Designing a minibinder against a bacterial helix-turn-helix domain protein

The site on this bacterial helix-turn-helix domain protein posed two chemical problems at once. One part was a helical surface that mixed hydrocarbon side chains with acids and amides. The other was a stretch of strand and loop bearing arginines, hydroxyls and backbone polar groups. A binder had to cover the oily patches without leaving the polar groups short of partners. All structures and binding outcomes described here came from computational prediction, and none was measured in an experiment.

The target sequence was: MNPDTQYLSHRLDAIEKKLDTLIQASAEREMNEWITTKDALALMSVSDRQLTRLISSGVIHGEAIRNVGTVKSPRYRYHRSRLLKQWLKRAPLPQ

The starting design, a helical minibinder of 86 residues, was: SAIASILRKYVDYELEDIKDDDKIIEELQDPEFKKELVDNIIKNVLPMLPKKLRKYAEKPGNLASLKKYASSRIDEKLKEMLARNA

Co-folded model of the target and the binder:
Amino acid sequence: MNPDTQYLSHRLDAIEKKLDTLIQASAEREMNEWITTKDALALMSVSDRQLTRLISSGVIHGEAIRNVGTVKSPRYRYHRSRLLKQWLKRAPLPQ
Amino acid sequence: SAIASILRKYVDYELEDIKDDDKIIEELQDPEFKKELVDNIIKNVLPMLPKKLRKYAEKPGNLASLKKYASSRIDEKLKEMLARNA
């Protein structure tokens, strides 16, 4: 094995480790976007009842809310950035 | 692997909230409940992965291995929770 091949192999290993670290950091940032109901209420400065109405009316929907529990024991999480985006763009309530 | 590390951190992160919840500790001992929880964990983790890595993880053999890994990590956390309460 010549020295250039060893050098390139070592550099590729180092690059792969860096990519793994960056992928993990990116996943951790996305994981941290998903907050509890308590934190969502605090973020929006609304009551639980107000958040429930925003969900039932469709203002908060889709990719801003997920169930991380089960159907029988639901545990809701809210995506911080998407939640705020939907709330700040909110339309008047239907009437 | 990066996939396994992300999955482990996600399981640990989601179970941290419930470590003192006796209802959830009881539910985790139910195999059907655990299976549904594992399925939900995988569903939530896969979109966090880059597309090529996600496609790799979604292959049936690899997916089964990730589900087994998640299930085992839940069992480890459950064992820790029960030991603390003993």
């Amino acid at each position: 094995m010549n020295p250039d091949t060893q050098y390139l192999s070592h550099r590729l290993d180092a690059i792969e480790k860096k990519l793994d670290t960056l992928i993990q950091a990116s996943a951790e940032r996305e994981m941290n976007e998903w907050i509890t109901t308590k934190d969502a209420l605090a973020l929006m400065s609304v009551s639980d009842r107000q958040l429930t109405r925003l969900i039932s009316s469709g203002v908060i929907h889709g990719e801003a809310i997920r169930n991380v529990g089960t159907v029988k024991s639901p545990r809701y999480r809210y995506h911080r950035s998407r939640l705020l985006k939907q709330w700040l763009k909110r339309a008047p309530l239907p009437q | 692997s990066a996939i396994a590390s992300i999955l482990r951190k996600y399981v640990d992160y989601e179970l941290e909230d419930i470590k003192d919840d006796d209802k959830i500790i009881e539910e985790l001992q139910d195999p059907e409940f655990k299976k549904e929880l594992v399925d939900n964990i995988i569903k939530n983790v896969l979109p966090m992965l880059p597309k090529k890595l996600r496609k790799y993880a979604e292959k049936p053999g690899n997916l089964a291995s990730l589900k087994k890994y998640a299930s085992s990590r839940i069992d480890e956390k459950l064992k820790e929770m029960l030991a603390r309460n003993a």

This design had no reliably modelled position on the target. Each round made substitutions in the binder and was compared with the baseline, the best design up to that point.

The first round made E27Q in the binder's second helix, and it scored below the baseline. Exchanging the acid for an amide removed a charge with little change in size. Neither version docked with confidence, so no contact could explain the difference.

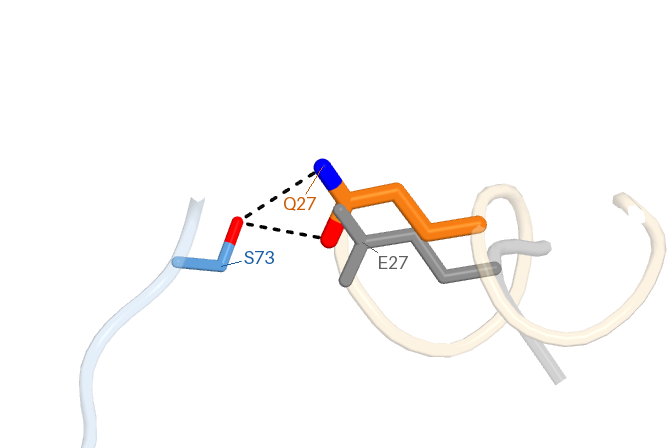
E27Q near target S73, with the old side chain in gray, the new one in orange and target residues in blue. Throughout, dashed lines are the polar contacts of just the one model drawn; the discussion ignores those that don't recur across predictions.

F33Y, in the third helix, brought a large predicted gain and became the baseline. The binder now took up a defined position, with Y33 resting against T70 in the target's loop. A hydroxyl plausibly made the ring a better neighbor for this polar loop, although no hydrogen bond from it was seen.

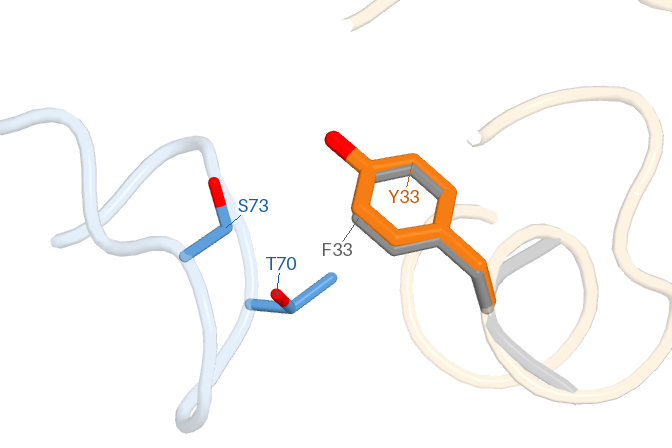
F33Y with target T70 and S73.

S5N, in the first helix, left predicted affinity about the same and was not kept. Serine and asparagine, both small and polar, each lay against target Q24. A salt bridge from binder D17 to target R75 disappeared at no evident cost.

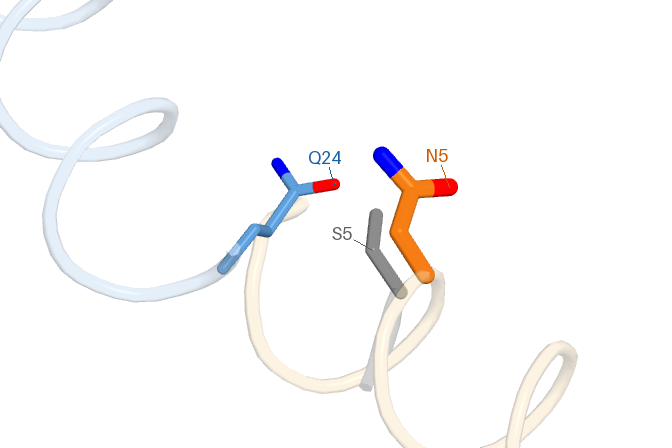
S5N with target Q24.

With E36H in the third helix, the design was predicted to bind far worse. The glutamate had touched target T70 and hydrogen-bonded to the backbone of V71, whereas the histidine variant could not be placed reliably. A bulky, largely neutral ring was probably a poor replacement for a flexible acid beside this loop.

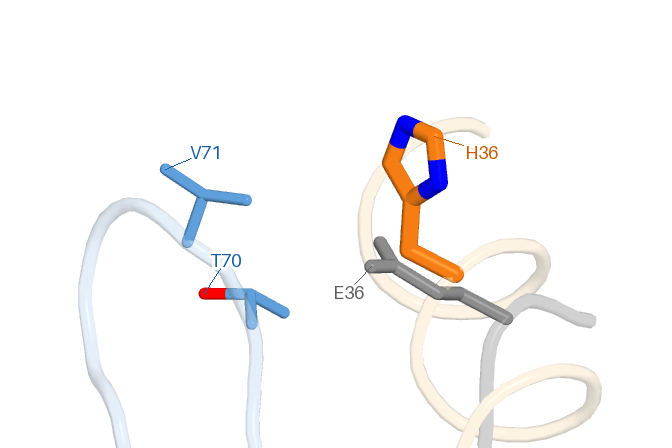
E36H with target T70 and V71.

A2V scored above the baseline and was carried forward. At the start of the first helix, alanine had reached only target D20, but valine also met I23. The added hydrocarbon contact probably accounted for the gain, which came even though binder D17 lost its salt bridge to target R75.

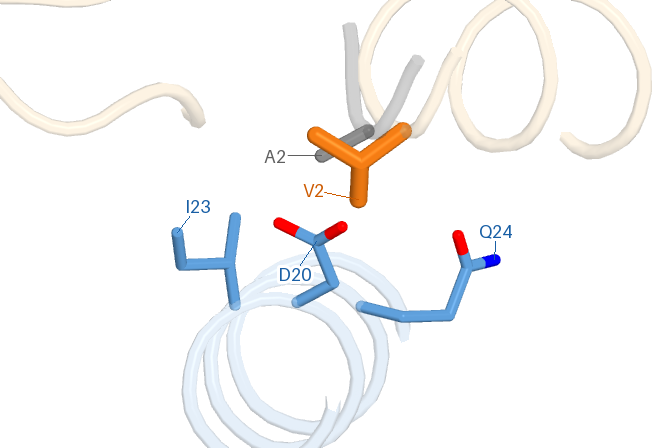
A2V with target D20, I23 and Q24.

The next round tried M48F in the third helix, with no real change in predicted binding. The ring kept methionine's contacts with target A27, E30 and M31 and added W34. Other contacts formed, while binder K9 left target M31. The patch seemed to accept either hydrophobic side chain, and methionine stayed.

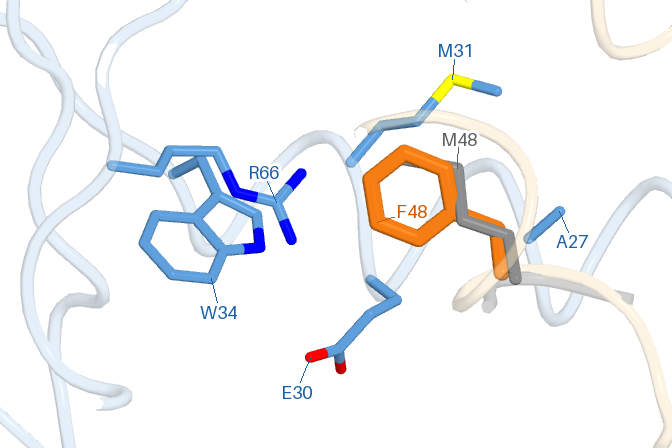
M48F with target A27, E30, M31, W34 and R66.

Y13R+E36D gave a predicted gain, and both substitutions entered the baseline. In the first helix, Y13 had only grazed target M31 and N32. Arginine, long and rich in hydrogen-bond donors, lay against M31 and bonded to both its backbone and N32. D36 stayed on target T70 but gave up the bond to V71. Elsewhere, binder S5 and N44 gained hydrogen bonds to target Q24 and the N67 backbone, respectively. The arginine looked the likelier contributor, but this round could not separate the two.

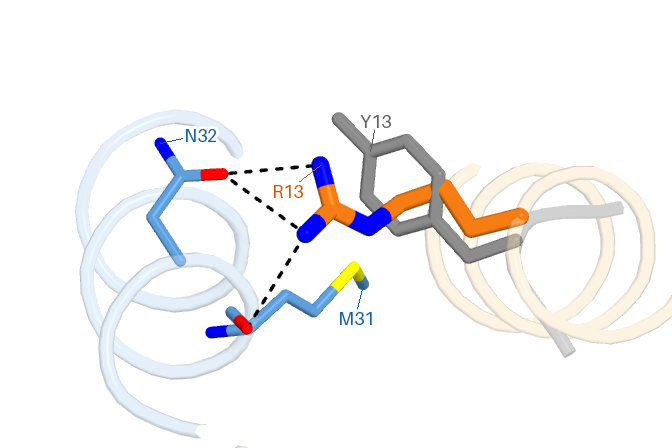
Y13R with target M31 and N32.

Predicted affinity was far lower after E14D in the first helix. The shorter acid still touched target V68 and gained a hydrogen bond to R75 through its own backbone. Further along the helix, however, binder V2, S5 and K9 lost contacts with target I23, Q24 and E28, respectively. Removing one methylene may have shifted the whole helix, a cost that new contacts with target W34 did not repay.

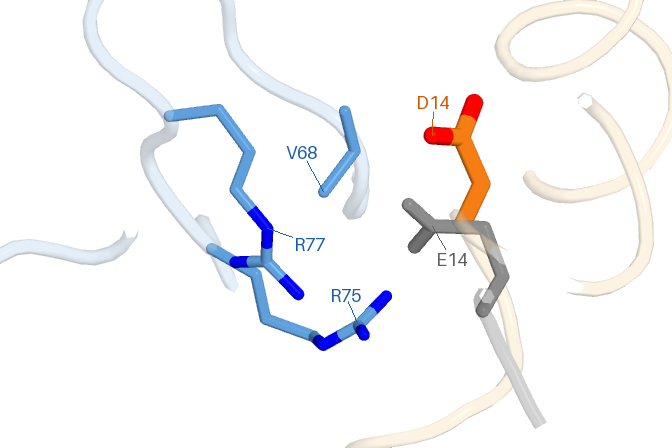
E14D with target V68, R75 and R77.

S5N+S71K scored level with the baseline and was set aside. N5 only brushed target Q24, where serine had made a hydrogen bond, and position 71 in the fifth helix had no lasting target contact in either form. Binder K9 gained a salt bridge to target E28, while binder I6 lost touch with target I23.

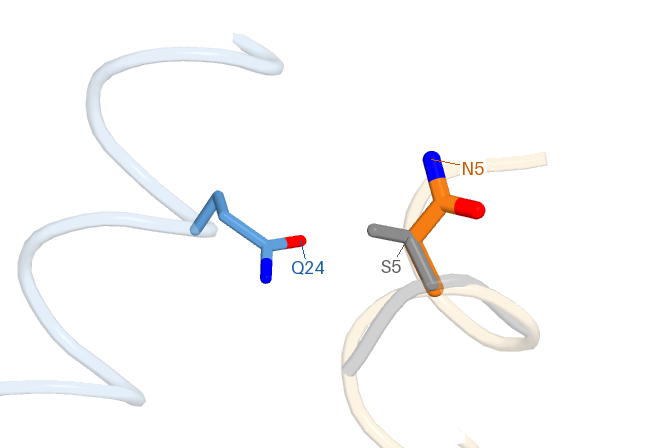
S5N, from S5N+S71K, with target Q24.

S5N alone, on this same baseline, also made no appreciable predicted difference. The hydrogen bond to target Q24 was again lost, and a salt bridge appeared between binder E32 and target K72. The serine's bond seemed dispensable or easily offset.

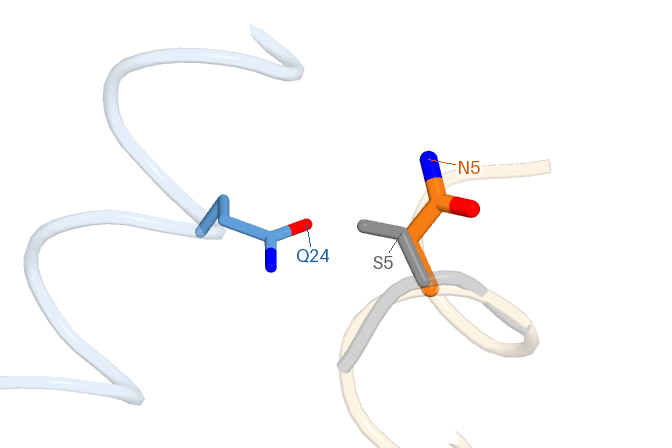
S5N with target Q24.

R13Y+E14I produced a predicted loss. Tyrosine hydrogen-bonded to the backbone of target W34 but gave up arginine's hold on M31 and N32. Isoleucine kept the contact that glutamate had made with target V68, and binder N44 lost its bond to the target's N67 backbone. The result was consistent with a preference for arginine at 13, though removing the acid at 14 could also have mattered.

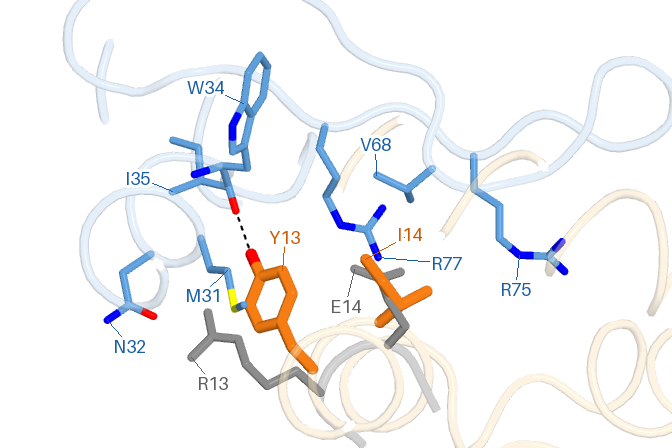
R13Y+E14I with target M31, N32, W34, V68, R75 and R77.

The pair I6M+E27D scored far below the baseline. In the first helix, isoleucine had covered target I23, Q24 and A27, whereas methionine reached only A27. The shorter D27 lost glutamate's hydrogen bond to target S73. Binder L53 also left target I23, and binder K9 left target M31. Thinner packing on the target helix was a plausible cause, but either substitution could have contributed.

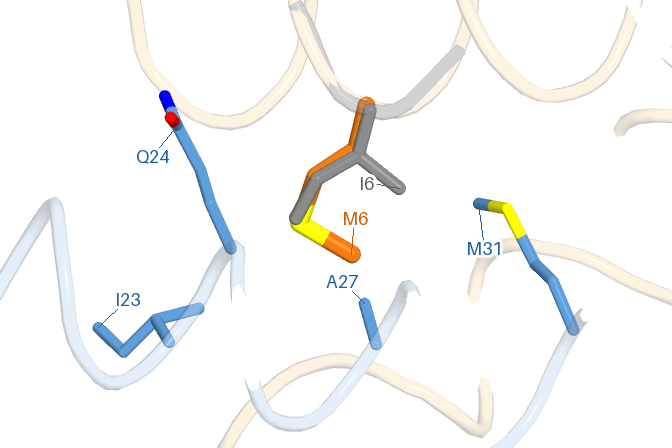
I6M, from I6M+E27D, with target I23, Q24, A27 and M31.

R13V led to a large predicted loss, and the model no longer settled on a binding position. Valine was too short to take over arginine's contacts with target M31 and N32 and had no side-chain donors. It also favors helices less. As a single substitution, it showed that the prediction depended strongly on this position.

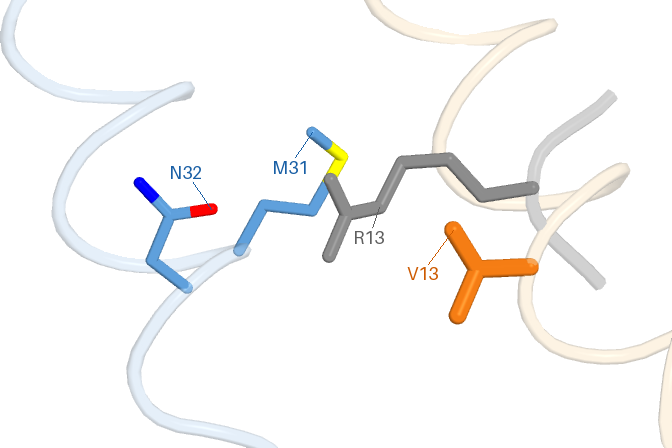
R13V with target M31 and N32.

For S5N+I18V, predicted affinity was essentially unchanged. N5 once more made only slight contact with target Q24. At the far end of the first helix, valine, one carbon smaller than isoleucine, drew back from target R75. Neither contact appeared decisive, and the baseline stood.

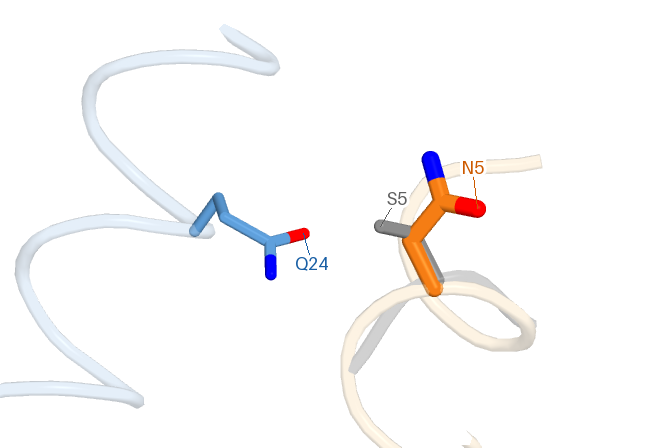
S5N, from S5N+I18V, with target Q24.

E27D+L37I was predicted to bind about as well as the baseline and was not adopted. D27 lost contact with target S73, while I37 in the third helix kept leucine's contact with target G69 and added T70. Binder N44 switched its hydrogen bond from target N67 to R66. Tolerance of E27D here pointed to I6M as the main cause of the earlier loss, unless L37I was compensating.

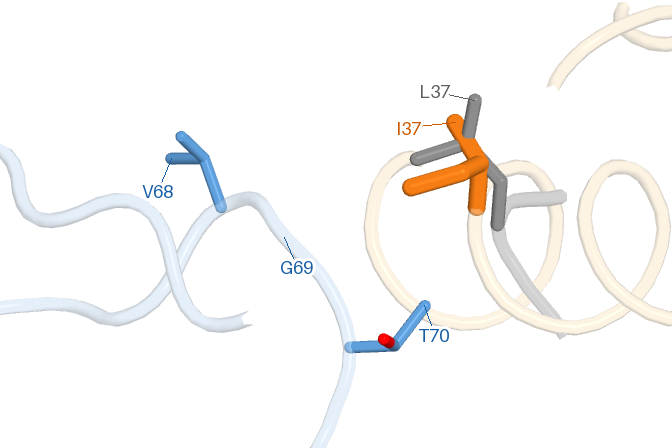
L37I, from E27D+L37I, with target V68, G69 and T70.

The design carrying Y33F+L37F was predicted to bind worse. F33 still lay on target T70 and also reached S73, but F37 lost leucine's contact with G69 and only skimmed V68, T70 and R75. A rigid ring may have fitted poorly against the glycine. Removing the hydroxyl at 33 also reversed an earlier gain, so the loss could not be assigned to either alone.

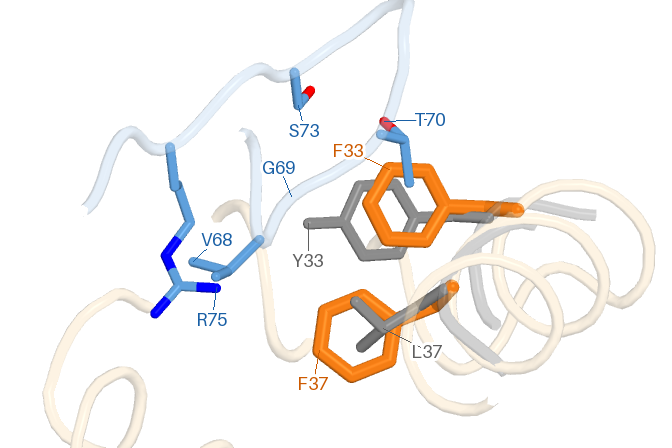
Y33F+L37F with target V68, G69, T70, S73 and R75.

Y10F+P50A lowered predicted affinity sharply and left no dependable model of the complex. Y10, in the first helix, had lain against target M31, and P50, in the loop after the third helix, against target I23. Losing the tyrosine hydroxyl or the proline's rigid ring might have been responsible, but neither was tested separately.

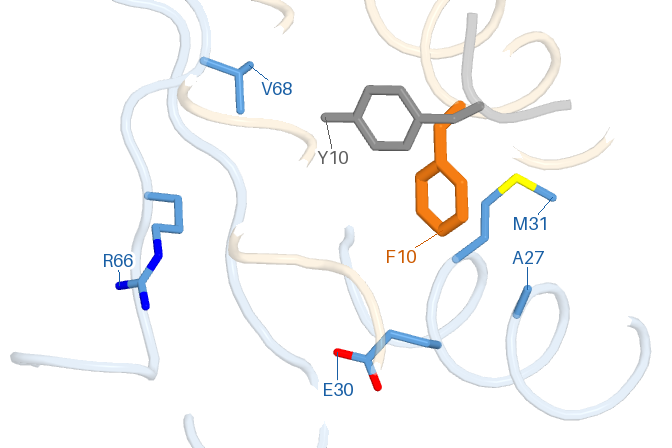
Y10F, from Y10F+P50A, with target A27, E30, M31, R66 and V68.

I6L+I24Y scored below the baseline. Leucine kept target Q24 and A27 but traded I23 for M31, which binder K9 no longer touched. In the second helix, Y24 lay against target R75 as isoleucine had. Both replacements of I6 had thus lost I23, suggesting that isoleucine's branching suited this spot, although each came with a second substitution.

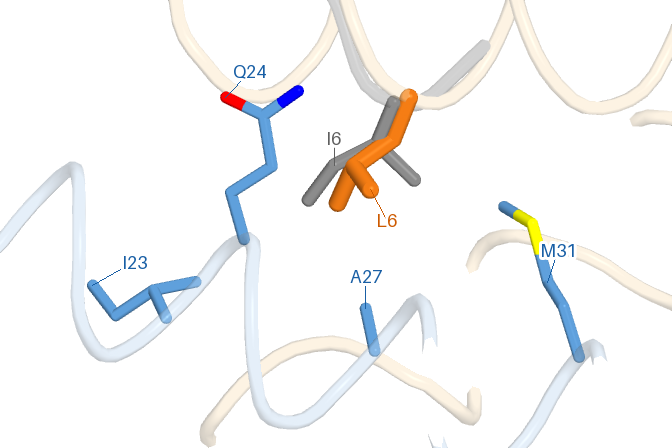
I6L, from I6L+I24Y, with target I23, Q24, A27 and M31.

The best design overall carried A2V+Y13R+F33Y+E36D. It scored far above the start and had a confidently predicted interface.

Its sequence was: SVIASILRKYVDRELEDIKDDDKIIEELQDPEYKKDLVDNIIKNVLPMLPKKLRKYAEKPGNLASLKKYASSRIDEKLKEMLARNA

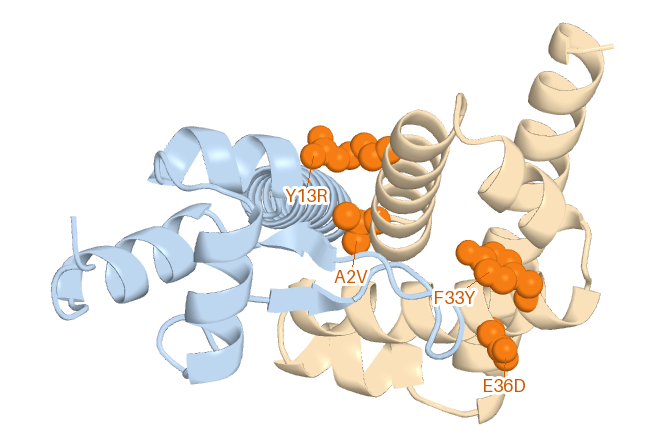
The final complex, with the target in pale blue, the binder in pale orange and side chains that differ from the start as orange spheres.

On the target helix, the predictions favored hydrophobic cover with a polar anchor at one end. Binder V2, I6, P50 and L53 gathered around target I23, while binder K9, Y10 and M48 covered target M31. Valine was preferred to alanine at 2, isoleucine appeared best at 6, and 48 accepted methionine or phenylalanine. Position 13 favored arginine, whose length and donors let it bond to the target's M31 backbone and N32.

Along the target's strands and loop, the predictions favored tyrosine at binder position 33 and an acid at 36, both against T70, with an aliphatic residue at 37 against G69 and glutamate at 14 against V68. Binder N40 and N44 hydrogen-bonded to the target backbone there, and binder D17 paired with target R77, though these three were never varied. Positions 5, 18 and 71 tolerated the changes tried.

The clearest substitutions to avoid were R13V, E14D and E36H, each a large predicted loss on its own. Pairs that altered I6, Y10 with P50, or Y33 with L37 also fared badly. Extra contacts alone were a poor guide, and the predictions generally favored designs that held the target's helix and loop together.